User: A tryptophan sits at a largely helical site on my target, D,D-heptose 1,7-bisphosphate phosphatase from Pseudomonadota. How does my 70-residue minibinder meet it?

Target: MIHHRAIFLDRDGVLNRPLIQNQKGYAPRTLADFSIYREAPAAIAMLKEAGFIIVVVTNQPDIGHGLVAASDVALMHQQLQAAMPIDGIFVCPHRQDEGCRCRKPRPGMIEEAMRRFAIDTTKSFLIGDRSSDIAAGQVMGCTTVFIDRHYREPLTAVPDWQASSVWEAAEWIMRRLGDVPKSL

Starting binder: MSKEEVEKILDFFEEVMEIYAKEEKSGFPGLIVRFLLRVLKRYRRRGDYERAFNIIDAFIAFVERYFLRR

Computed backbone of the complex, before any changes:
Amino acid sequence: MIHHRAIFLDRDGVLNRPLIQNQKGYAPRTLADFSIYREAPAAIAMLKEAGFIIVVVTNQPDIGHGLVAASDVALMHQQLQAAMPIDGIFVCPHRQDEGCRCRKPRPGMIEEAMRRFAIDTTKSFLIGDRSSDIAAGQVMGCTTVFIDRHYREPLTAVPDWQASSVWEAAEWIMRRLGDVPKSL
Amino acid sequence: MSKEEVEKILDFFEEVMEIYAKEEKSGFPGLIVRFLLRVLKRYRRRGDYERAFNIIDAFIAFVERYFLRR
Repeated sequence: MIHHRAIFLDRDGVLNRPLIQNQKGYAPRTLADFSIYREAPAAIAMLKEAGFIIVVVTNQPDIGHGLVAASDVALMHQQLQAAMPIDGIFVCPHRQDEGCRCRKPRPGMIEEAMRRFAIDTTKSFLIGDRSSDIAAGQVMGCTTVFIDRHYREPLTAVPDWQASSVWEAAEWIMRRLGDVPKSL
Repeated sequence: MSKEEVEKILDFFEEVMEIYAKEEKSGFPGLIVRFLLRVLKRYRRRGDYERAFNIIDAFIAFVERYFLRR
């Protein structure tokens, strides 16, 4: 059975600008606040052309809290898919206190993507802007790239690389097209 | 901008990007341009000029970082 390599990406702070309050990042709650980073479409298109499956994995607890409609989140995701070649978008809609299996750092969304797309996560990358992203990727054996958005929060996981944008993350990944991700 | 003007701009950038894509030394800058050029041609073939210009913008920014400022 042939297995694919994937790029797993967080949404907010990676593909679109987060809302910032007191140096903390929050998901947009309206389409008007949903702003895709200018460099993201080209970065994702380049990674797709290199043969990666492109998978978005995003925690959206505002849905579970009733602070944003799932249909509005779906419209945001239609804009993402219109701008760049995304193969799948996986959303955890649960509140933080619901004990679900999908909310990062738990790996449930990555595990579902593995089954759907026949992905070898040990040959795959994860790009995220929070410790929970890095942890979820590491649990699954991904090579991890952290985008430092300078939030007022400590980084409690050790990423394999640090970048300032999804473009820089993509450049670093492109340098590793022939590399085998590290074993545990 | 007319379709004819768009097509001339795309012709120009494809020619320029072909030059950068064939750059041999240590490979990395040429590797990035090679993949961007493949994407540009794909979007152009599909008539997706908006995405094609996004690729051109990425190419210009990349060249500025690696070739013109260093």

Reply: Every structure and binding outcome here is a computed prediction, not a measurement. That tryptophan is target W167, and it touches I32 and L36 from the binder's second helix and F62 from its third. Binder F35 lies against target E49, A50, M174 and L177. Binder R42 and R65 form salt bridges with target E49 and E171, respectively, while binder R51 hydrogen-bonds to the target backbone at Q81 and A82. Each step edits the best binder so far, called the parent sequence.

User: How does I32L/F35L/R38L/R51T alter the interaction?

Reply: The predicted interaction is greatly diminished, with no reliable placement of the binder. The edits reshape the side chains covering target M46 and M174, and threonine is probably too short to replace binder R51's backbone bonds. The parent sequence stays.

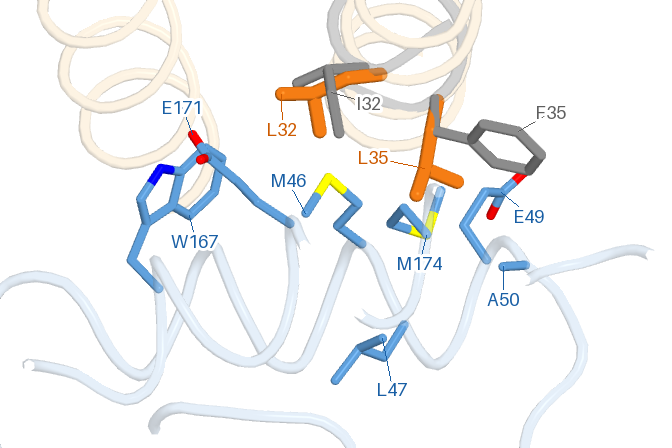
F35L and I32L overlaid on the parent pose near target M46, W167 and M174, with old side chains gray, new ones orange and target residues blue. The close-ups each come from a single predicted structure, whose polar contacts are dashed; the description keeps to bonds found in a majority of the models.

User: Is Y43R/A58F/R65H a gain or a loss?

Reply: A large predicted loss, leaving no dependable pose. Binder A58 only grazes target A42 and W167, but phenylalanine may overfill that space. Histidine is also unlikely to sustain the salt bridge to target E171.

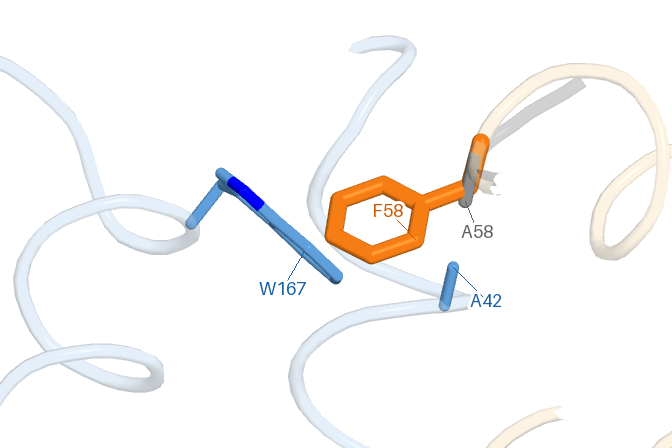
A58F overlaid on the parent pose beside target A42 and W167.

User: Does F28V/F35M/L36F/V39E help or hurt?

Reply: It hurts predicted binding badly, and no clear complex emerges. Binder V39 rests on target A45 and E49, so glutamate there could bring like charges together. The other edits alter hydrophobic packing, and none can be blamed alone.

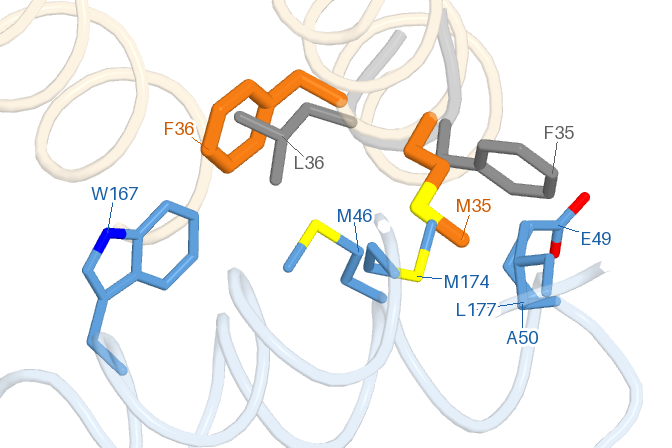
F35M and L36F overlaid on the parent pose near target M46, W167 and M174.

User: What does L36H/R38K/R51K/I55V do to the interaction?

Reply: It is sharply diminished in the prediction, with the binder's position uncertain. Histidine brings polarity to the contact with target M46 and W167. Lysine keeps binder R51's charge but lacks its branched hydrogen-bonding group, which may matter at the target loop.

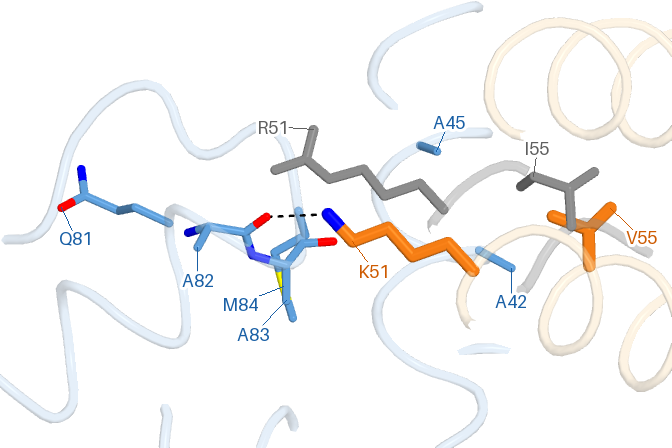
R51K and I55V with target A42, A45 and Q81 through M84.

User: Is F35S/L36N/Y66I a gain or a loss?

Reply: A heavy computed loss, without a convincing pose. Small polar side chains probably leave target M46, W167 and M174 poorly covered, and isoleucine cannot make binder Y66's hydrogen bond to target E171.

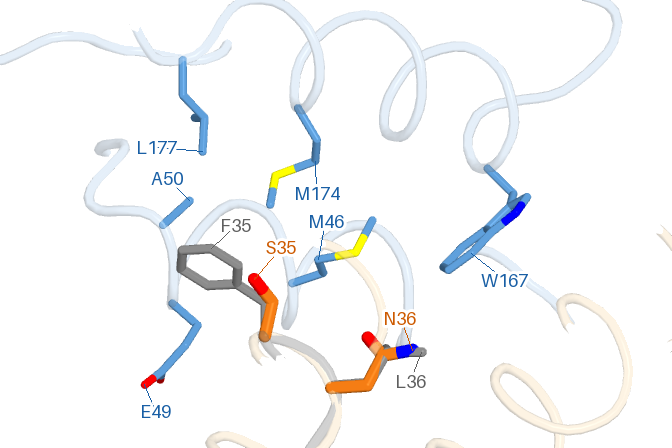
F35S and L36N overlaid on the parent pose near target M46, W167 and M174.

User: Does F35D/R42F/Y66K help or hurt?

Reply: It is predicted to hurt severely, and the binder finds no settled position. F35D puts a negative charge near target E49 just as R42F removes that glutamate's salt bridge, so repulsion may compound the lost packing.

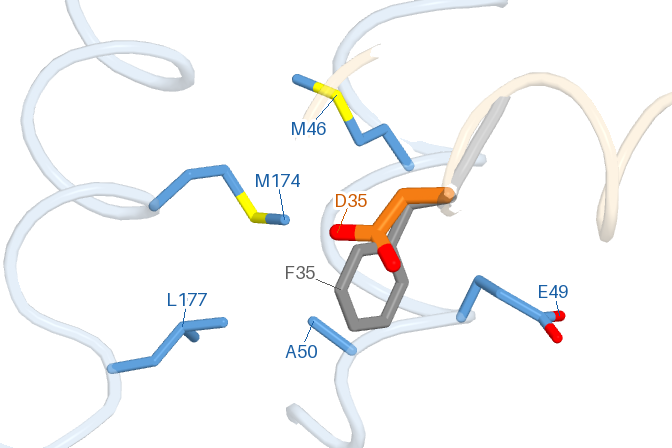
F35D overlaid on the parent pose near target E49, A50 and M174.

User: How does L36I/Y43F/R51Q/I55V change the interaction?

Reply: The modelled interaction is much diminished, and the pose shifts. Binder Q51 rests on target P41 instead of bonding to the Q81 and A82 backbone, and binder F43 moves from target A45 to P41. Binder I36 keeps target W167 but loses M46, binder I32 loses both, and binder V55 only brushes target A42. Losing the arginine anchor may let the helices slide.

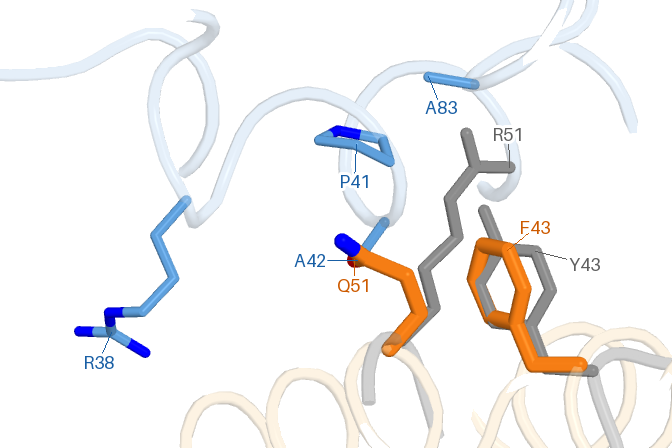
R51Q and Y43F near target R38, P41, A42 and A83, with the old binder overlaid on the new pose.

User: Is V39I/E50Q/D57A/F62Y a gain or a loss?

Reply: A predicted gain, so this becomes the parent sequence. Binder I39 keeps target A45 and E49 and, being larger, reaches M46. Binder Y62 keeps target W167 but leaves E171, while binder positions 50 and 57 have no lasting target contact before or after. Elsewhere, binder F35 trades target L177 for M46, binder L36 leaves M46, and binder R51 and N54 pick up target M84 and P41, respectively. Snugger packing is plausible, though no edit is isolated.

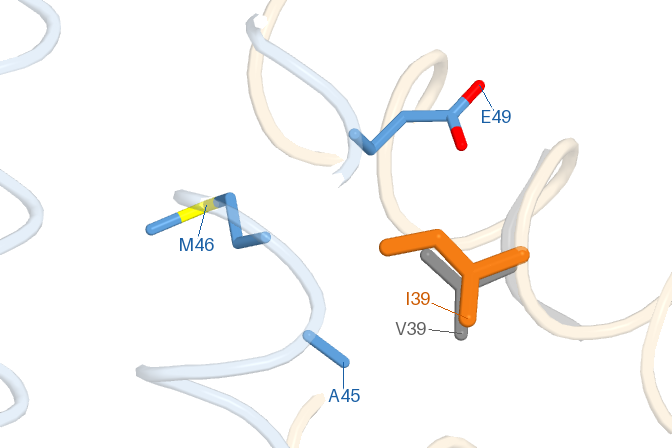
V39I beside target A45, M46 and E49.

User: Does I32L/F35L/R38F/Y43W help or hurt?

Reply: It hurts greatly in the prediction, yielding no trustworthy pose. Binder R38 gives up the charge that pairs with target E49. I32L/F35L also appears in the first step, so leucines may fit poorly around target M46 and M174, although both steps include other edits.

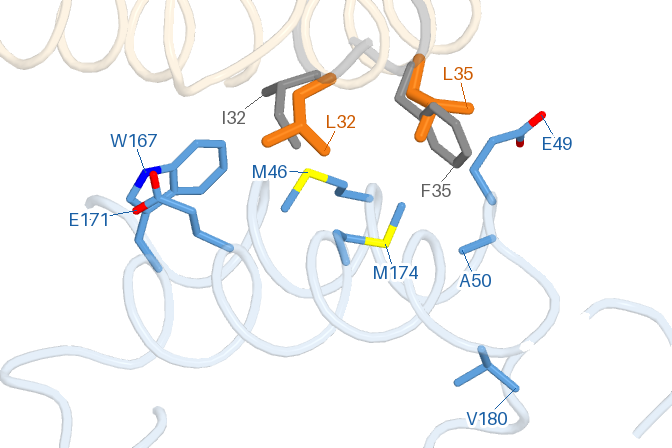
F35L and I32L near target M46, W167 and M174.

User: How does F28R/R38A/I39V/Y62F alter the interaction?

Reply: It leaves the predicted interaction about the same. Reverting binder positions 39 and 62 restores their earlier contacts, and R38A removes a salt bridge to target E49. Binder R28, replacing a ring that only packs, hydrogen-bonds to the target backbone at R175 and L177, which may compensate. These edits are not carried forward.

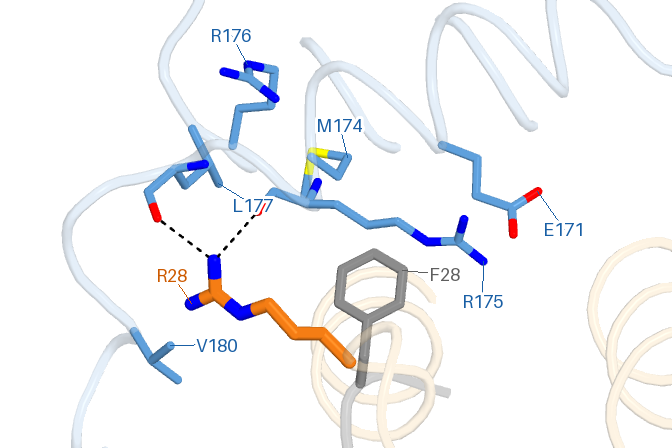
F28R near target E171, M174, R175 and L177.

User: Is F35M/N54A/A61D a gain or a loss?

Reply: A computed gain, and this is the new parent sequence. Flexible, nonpolar binder M35 retains the phenylalanine's contacts with target M46, E49, A50 and M174. Binder D61 forms a salt bridge with the target's R38, where alanine has no steady contact. Binder A54 only skims target P41 and binder I39 loses target M46, but binder R51 adds target A83. The new charge pair is a plausible cause, though it is not tested alone.

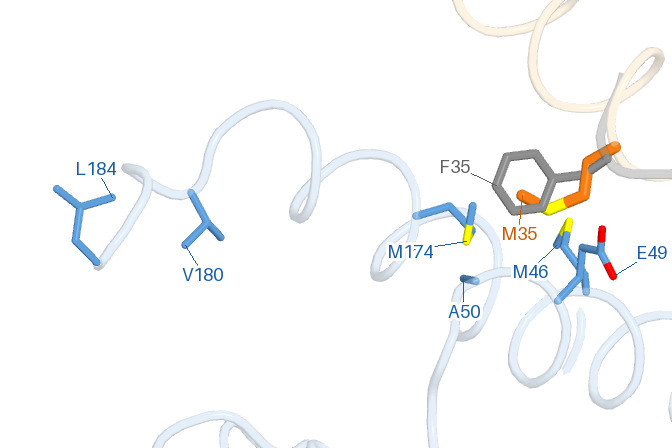
F35M among target M46, E49, A50 and M174.

User: Does I39M/R51N/Y62R/R65K help or hurt?

Reply: It is expected to hurt a great deal, and no pose is credible. Asparagine probably cannot reach the target loop as binder R51 does, and Y62R replaces an aromatic ring with a charge beside target W167. Lysine could preserve binder R65's salt bridge, now with target E168.

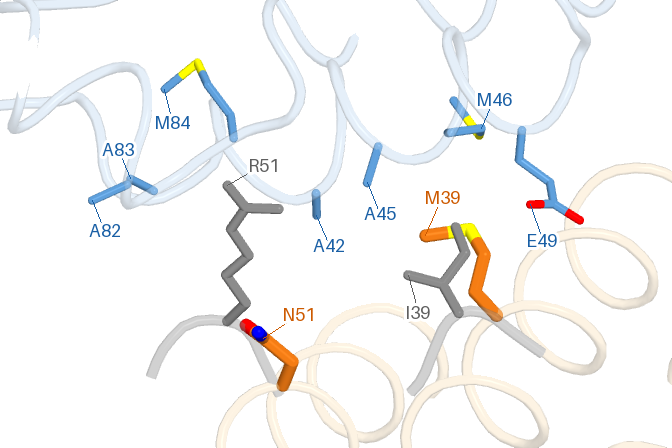
R51N and I39M near target A45, E49 and A82 through M84.

User: What does L36A/R38A/Y62E/R65A do to the interaction?

Reply: The predicted interaction is far weaker, with no well-defined complex. This step strips hydrophobic bulk from around target W167 and removes arginines paired with target E49 and E168. Either could contribute.

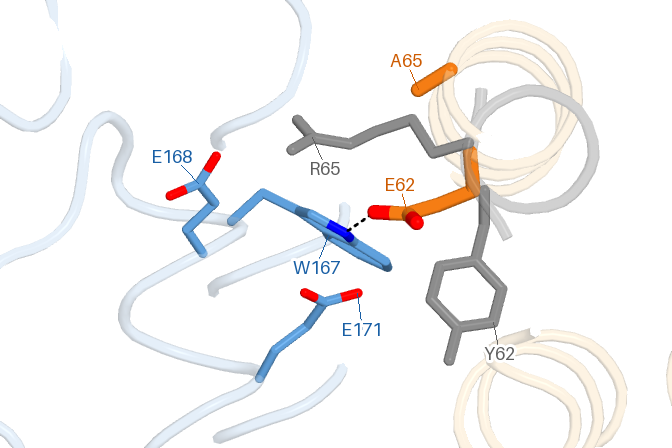
Y62E and R65A beside target W167, E168 and E171.

User: Is I39M/R51L/A54Y/A57G a gain or a loss?

Reply: A large modelled loss. Binder M39 adds target M46 and binder Y54 lies against target R38 and P41, but binder L51 exchanges the arginine's backbone bonds for packing against target P41 and A45. Binder I55 also loses target A42, and binder Y62 loses target W167. The new packing apparently cannot repay these losses, and glycine may loosen the helix.

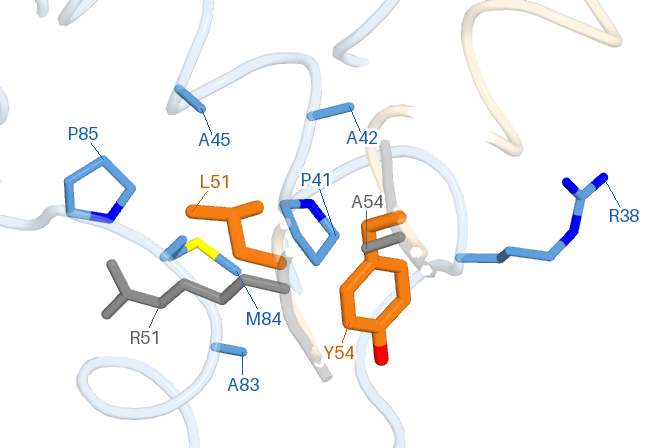
R51L and A54Y near target R38, P41, A45 and M84.

User: Does F13A/E14I/L31F help or hurt?

Reply: Neither, as predicted binding is about the same. Binder positions 13 and 14, in the first helix, have no sustained target contact either way. Binder L31 grazes target M174, whereas F31 rests against it and target V180 and P181. The contacts do not explain why this brings no gain, and the parent sequence stays.

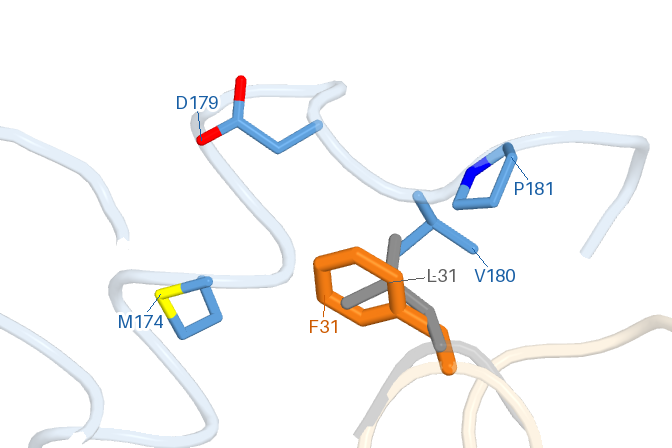
L31F beside target M174, V180 and P181.

User: Which design comes out best, and what does this target want?

Reply: The best carries F35M/V39I/E50Q/N54A/D57A/A61D/F62Y and is predicted to bind far better than the start.

Final binder: MSKEEVEKILDFFEEVMEIYAKEEKSGFPGLIVRMLLRILKRYRRRGDYQRAFAIIAAFIDYVERYFLRR

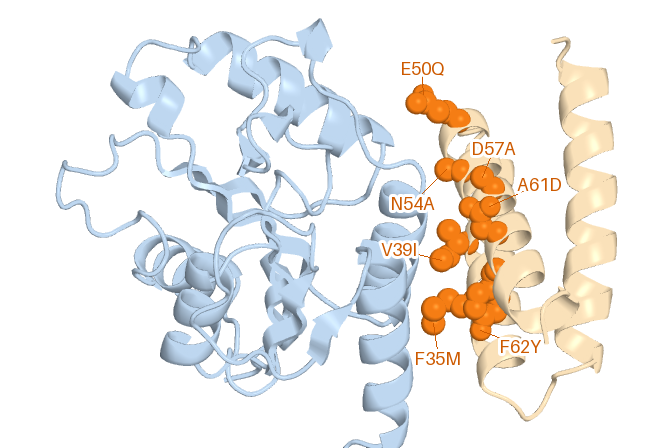
The final complex, with the target pale blue, the binder pale orange and side chains that differ from the start as orange spheres.

The predictions favor a hydrophobic center. Binder I32, L36, small A58 and aromatic Y62 surround target W167, binder M35 covers target M46 and M174, and binder I39 and I55 meet target A45 and A42, respectively.

Around that center, they favor complementary charges: binder R38 and R42 with target E49, binder R65 with target E168, and binder D61 with target R38. They also favor arginine at binder position 51, bonding to the target backbone at Q81, A82 and M84. Every step replacing it fares far worse, even with lysine.

They disfavor small or polar residues at binder positions 35 and 36, acids facing target E49, and a charge in place of the ring at binder position 62. Because every step combines edits, these preferences remain inferences.